Designing a minibinder for a bacterial histidine phosphatase family protein

Target sequence: MEIVLIRHGQPEWMPNNIYTKNPGLTSLGNMQSEKSASVFEESSIDELWVSPLKRAQDTYTPFKDKNIAKSVHVYEWLQEMQDDEEEALYGKSSEEIMAFFAKRNSQSFEEWSEGNHGKYMEKFSKNIVSNLETELNNRGIISLDAKYDRRFDLSNSSFEKLMIISHAGTMSVLLSYFLNMPLYAWTWRKFLPRHTGHTTLKSTQISNGHFFRLKEFNNVSFTDSDEEQTY

Starting binder sequence: MSLTLRALWAENETDFLKAIAYHNLDQVAMLASKNIAEGVSPEIKKKLEAILKEVAKLKGKVEKMGDKQLKEVYDRALAVYYELKKIGQ

All structures and binding effects described here are predicted by computation, not measured in a laboratory.

1. Q: What does Y82K, in helix 4 of the binder, do to the starting design?

A: It is predicted to improve binding, and this design becomes the running best. Tyrosine and lysine alike only graze target G91, and a salt bridge from binder K71 to target E95 disappears, so the contacts do not explain the gain.

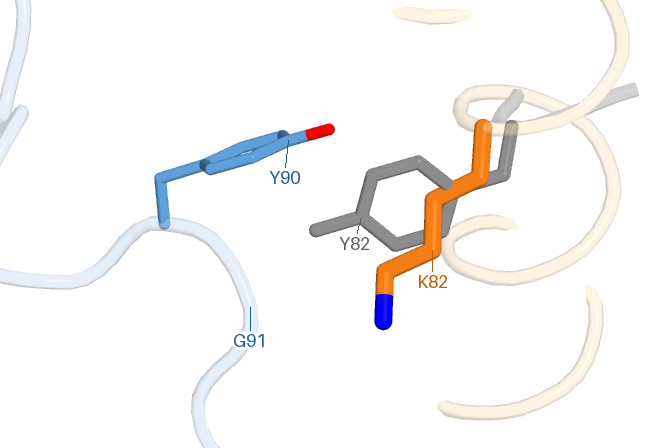
Y82K beside target Y90 and G91, with the old side chain gray, the new one orange and target residues blue. The close-ups each come from a single predicted structure, whose polar contacts are dashed; the text counts only contacts that most of the models share.

2. Q: How does K71Y, also in helix 4, compare with the running best?

A: The modelled interaction gets weaker, and K71 stays. The lysine has no lasting contact, whereas tyrosine rests against target S94 and M98. That added packing does not account for the result; losing a positive charge near target E95 may matter.

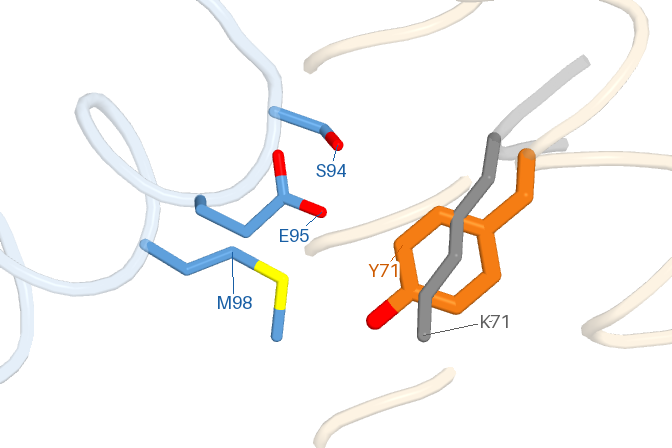
K71Y with target S94, E95 and M98.

3. Q: What follows from I20M/D26H/Y74I, in helices 2 and 4?

A: Predicted binding suffers badly, and the set is dropped. M20 trades target S94 for L89 while keeping I97, and H26 loses the aspartate's contact with target Y19. Y74 lies across target S93, S94 and I97 and hydrogen-bonds to the K92 backbone; isoleucine keeps only S94. Binder L3 and A7 also leave target F101. These losses plausibly outweigh new hydrogen bonds elsewhere, though no single replacement can be blamed.

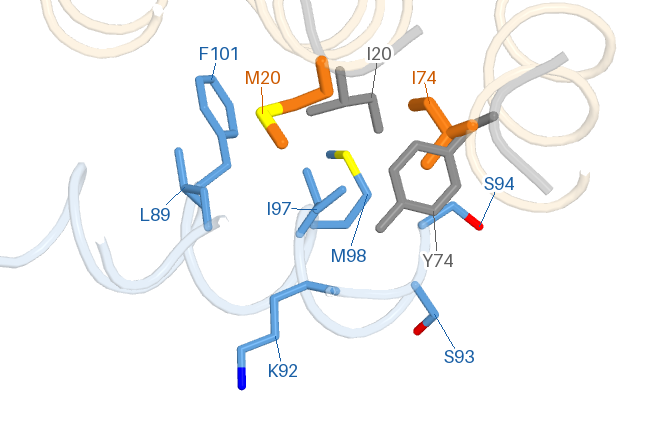
Y74I and I20M with target L89, K92, S93, S94, I97, M98 and F101.

4. Q: How does L8F/Y74F/L78M, in helices 1 and 4, fare?

A: The modelled interaction is essentially unchanged, so the running best stands. F8 adds target R189 to the leucine's contact with A185, and M78 meets target G91 as leucine does. F74 preserves the tyrosine's packing without its hydrogen bond, suggesting that the hydroxyl is dispensable, although the replacements could offset one another.

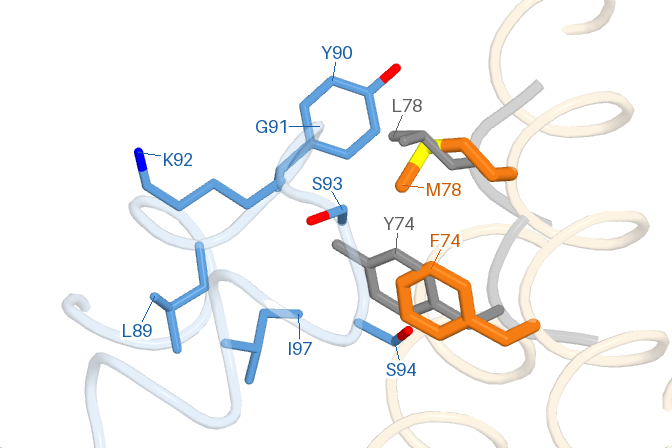
Y74F and L78M along target L89 to S94 and I97.

5. Q: What is the effect of L5A/A7V/L52Q, in helices 1 and 3?

A: The set is predicted to impair binding severely and is discarded. Alanine loses the leucine's reach to target M81 and G169, and V7 loses target F101. Polar Q52 only skims target M14, N17 and I18, where leucine sits against M14. Reduced hydrophobic packing across these sites is the likely cost.

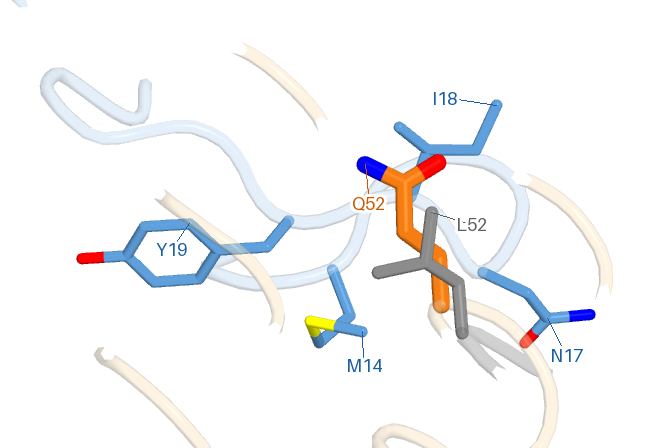
L52Q with target M14, N17, I18 and Y19.

6. Q: What happens with E11Q/K53E, in the loop after helix 1 and in helix 3?

A: The modelled interaction weakens, and neither replacement is kept. Q11 brushes target L192, where the glutamate has no stable partner, and position 53 stays at the edge of target N17. Binder K71 even regains its salt bridge to target E95. The contacts offer no clear explanation.

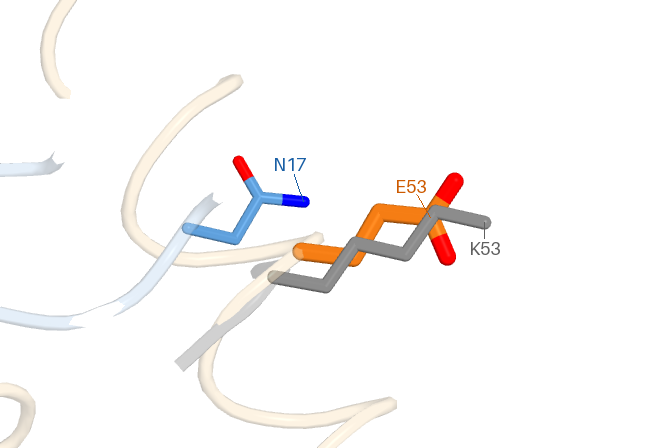
K53E beside target N17.

7. Q: What does Y81V, in helix 4, do on its own?

A: It is predicted to impair binding drastically, leaving no reliable bound arrangement, so Y81 remains. The tyrosine rests on target Y90, and the short, branched valine probably cannot replace that contact between aromatic side chains.

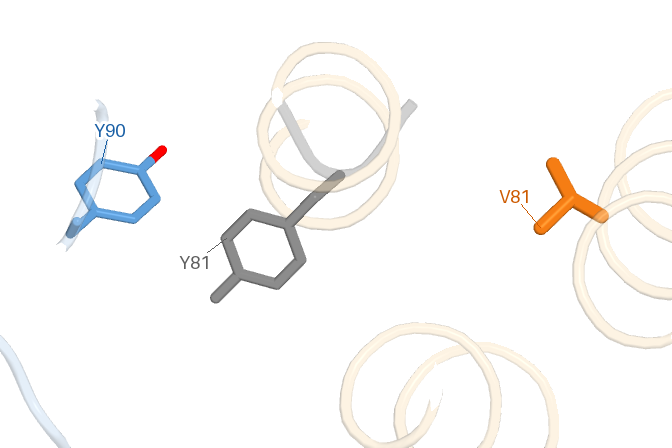
Y81V, overlaid on the earlier design's pose, beside target Y90.

8. Q: How does M30N/K59E, in helices 2 and 3, turn out?

A: The modelled interaction gets much weaker, and the pair is set aside. Asparagine still touches target Y19, as methionine does. K59 skims target W13 and M14, and glutamate only M14. Binder I20 also loses target I97, but these modest changes do not readily explain so large a drop.

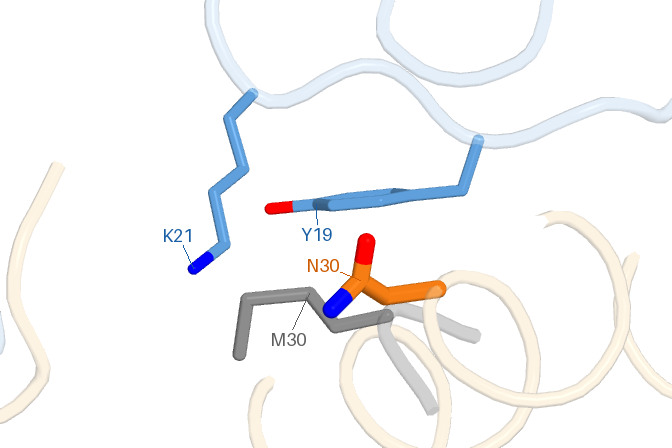
M30N with target Y19 and K21.

9. Q: What comes of H23F/M30E, both in helix 2?

A: Predicted binding improves, and both join Y82K in the running best. H23 has no persistent contact in the preceding design, whereas phenylalanine nestles among target E86, L89, Y90 and I97, a largely hydrophobic patch suited to a nonpolar ring. E30 keeps target Y19 and adds a salt bridge to K21 and a hydrogen bond to Y90. Either replacement, or both, could supply the gain.

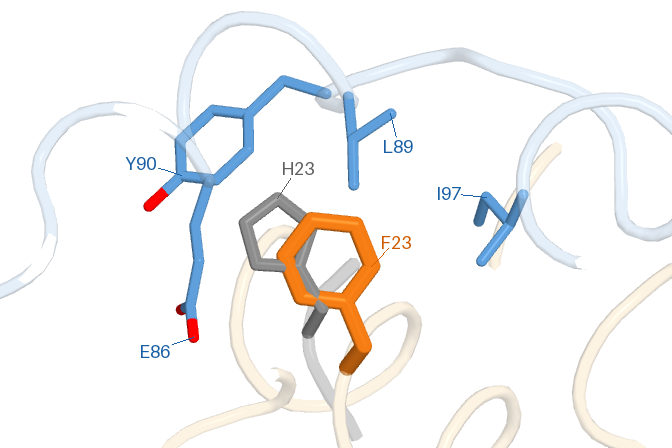
H23F with target E86, L89, Y90 and I97.

10. Q: What does F23V/A56F, in helices 2 and 3, do?

A: It is predicted to impair binding greatly and is not adopted. Valine retains only target Y90 from the patch that F23 covers. F56 adds target N17 to the alanine's contact with M14, while helix 1 gains some hydrogen bonds and loses others. Vacating the hydrophobic patch is a likely cause, but the bulk at 56 may contribute.

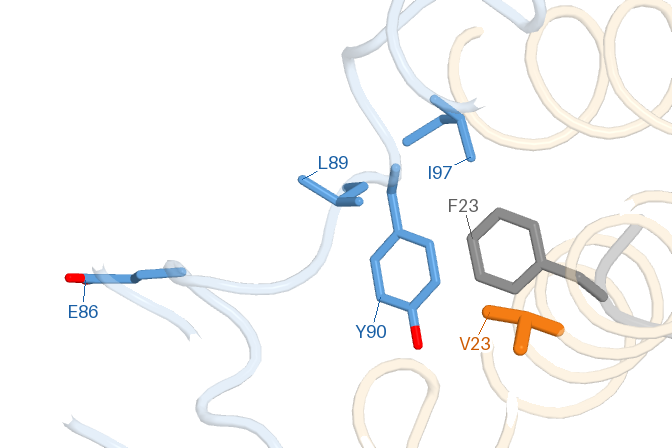
F23V with target E86, L89, Y90 and I97.

11. Q: How does F23Y/E30M/L52Y, in helices 2 and 3, compare?

A: Modelled binding is far weaker, with no dependable placement of the binder, and the running best holds. Y23 brings a hydroxyl to the hydrophobic patch, M30 cannot make the glutamate's polar bonds to target K21 and Y90, and Y52 is bulkier than the leucine against target M14 and N17. Methionine at 30 is tolerated in the starting design, so the tyrosines are plausible suspects.

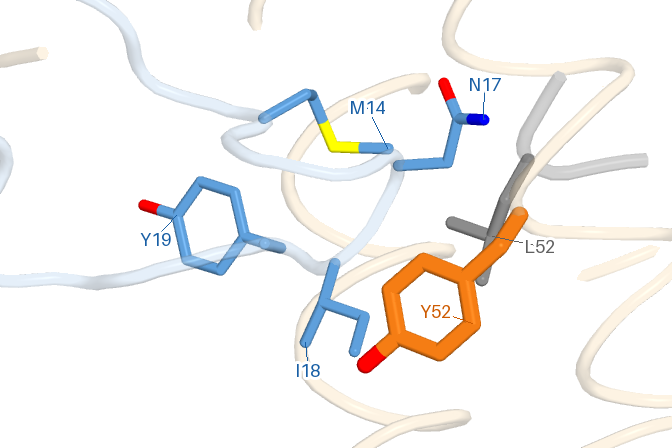
L52Y with target M14, N17, I18 and Y19.

12. Q: What is the result of Y74H, in helix 4?

A: The modelled interaction gets weaker, so Y74 is retained. Here tyrosine touches target S94, while histidine adds S93 and a hydrogen bond to the K92 backbone. Binder T4 loses a hydrogen bond to target E86, and binder W9 exchanges target P193 for R189 and F191. The contacts leave the cause unclear, but a larger, less polar ring may suit this site, consistent with round 4.

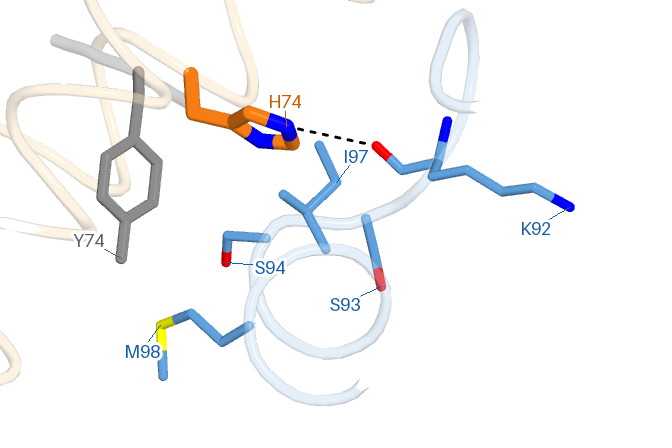
Y74H with target K92, S93, S94, I97 and M98.

13. Q: What happens with T4I/S33E/Y81F, in helices 1, 2 and 4?

A: Predicted binding falls sharply, no trustworthy complex emerges, and the set is dropped. Each replacement removes a hydroxyl. T4 hydrogen-bonds to target D83 and E86, S33 hydrogen-bonds to the target Y19 backbone, and Y81 lies against target Y90 and G91. Lost hydrogen bonding may be responsible, but the effects cannot be separated.

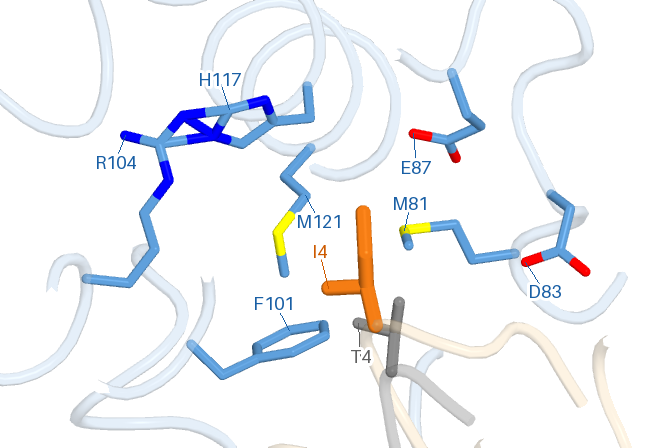
T4I with target M81, D83, E87, F101, R104, H117 and M121.

14. Q: How does A7Y/L8E/S33T, in helices 1 and 2, fare?

A: The modelled interaction gets stronger, and the whole set enters the running best. Y7 offers a ring to target F101 in place of a methyl group. E8 gives up target A185 but keeps R189, adding a backbone hydrogen bond there and a salt bridge to R104. T33 preserves the serine's bond to the target Y19 backbone. Binder L3 and T4 lose contacts with target E86 as S2 and T4 gain some with D83. An acid between arginines is an appealing explanation, though it is not tested alone.

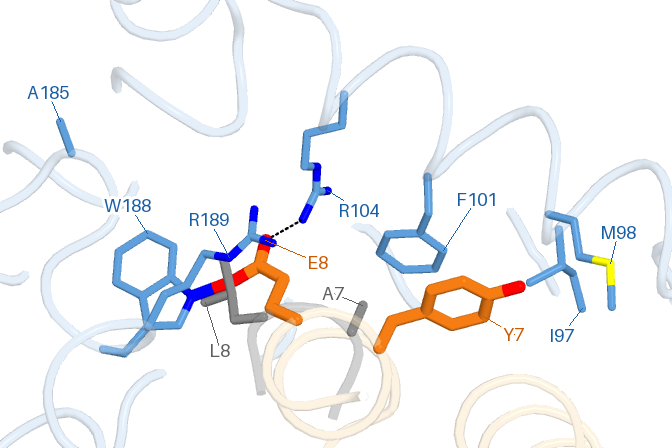
L8E and A7Y with target I97, M98, F101, R104, A185, W188 and R189.

15. Q: What does E30S/A56V/L78Y, in helices 2, 3 and 4, do?

A: It is predicted to impair binding, and the running best is unchanged. Serine keeps target Y19 and removes a negative charge near E86, but forfeits the bonds to K21 and Y90. V56 adds target N17, while Y78 adds target S93 and a hydrogen bond to the G91 backbone. However, binder L52 and V55 leave target M14, and binder Y81 leaves target Y90. These losses seem to outweigh the additions.

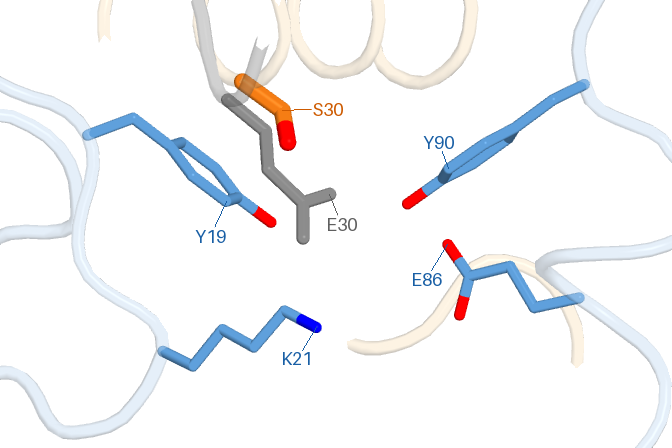
E30S with target Y19, K21, E86 and Y90.

The best design overall comes from round 14 and carries A7Y/L8E/H23F/M30E/S33T/Y82K. It is predicted to bind far better than the starting design, and its interface is modelled with confidence.

Final binder sequence: MSLTLRYEWAENETDFLKAIAYFNLDQVAELATKNIAEGVSPEIKKKLEAILKEVAKLKGKVEKMGDKQLKEVYDRALAVYKELKKIGQ

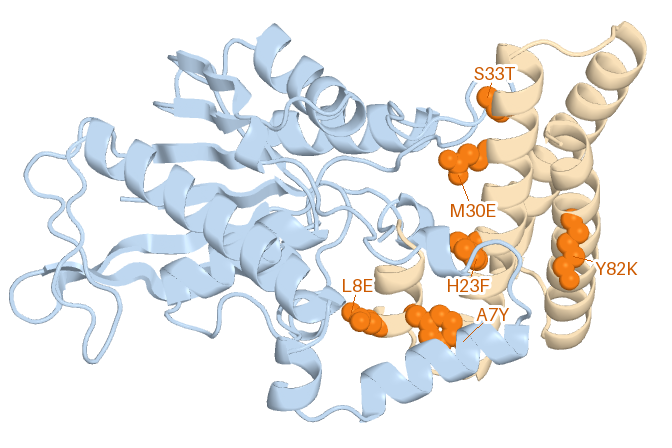
The final complex, with the target pale blue, the binder pale orange and side chains that differ from the start as orange spheres.

What does this target want from a binder? The predictions favor aromatic side chains around target L89 to I97: phenylalanine at binder position 23, tyrosine at 81, and tyrosine or perhaps phenylalanine at 74, alongside I20 and L78. They favor acids facing basic residues, with binder E8 at target R104 and R189 and binder E30 at target K21. In helix 1, L3 and Y7 cover target F101, while W9, never varied, sits against target A168, L192, P193 and Y231. Small hydroxyl-bearing side chains at binder 4 and 33 bond to target D83 and the Y19 backbone, and nonpolar L52, V55 and A56 cover target M14. Lysine is favored at binder 82, for reasons the contacts do not reveal.

The predictions most directly disfavor valine at binder 81, histidine at 74 and tyrosine at 71. Less certainly, because the replacements come in groups, they argue against shrinking F23 or L5, enlarging A56, making L52 polar or bulky, and removing the hydroxyls at 4 and 33. Extra contacts alone do not assure stronger predicted binding.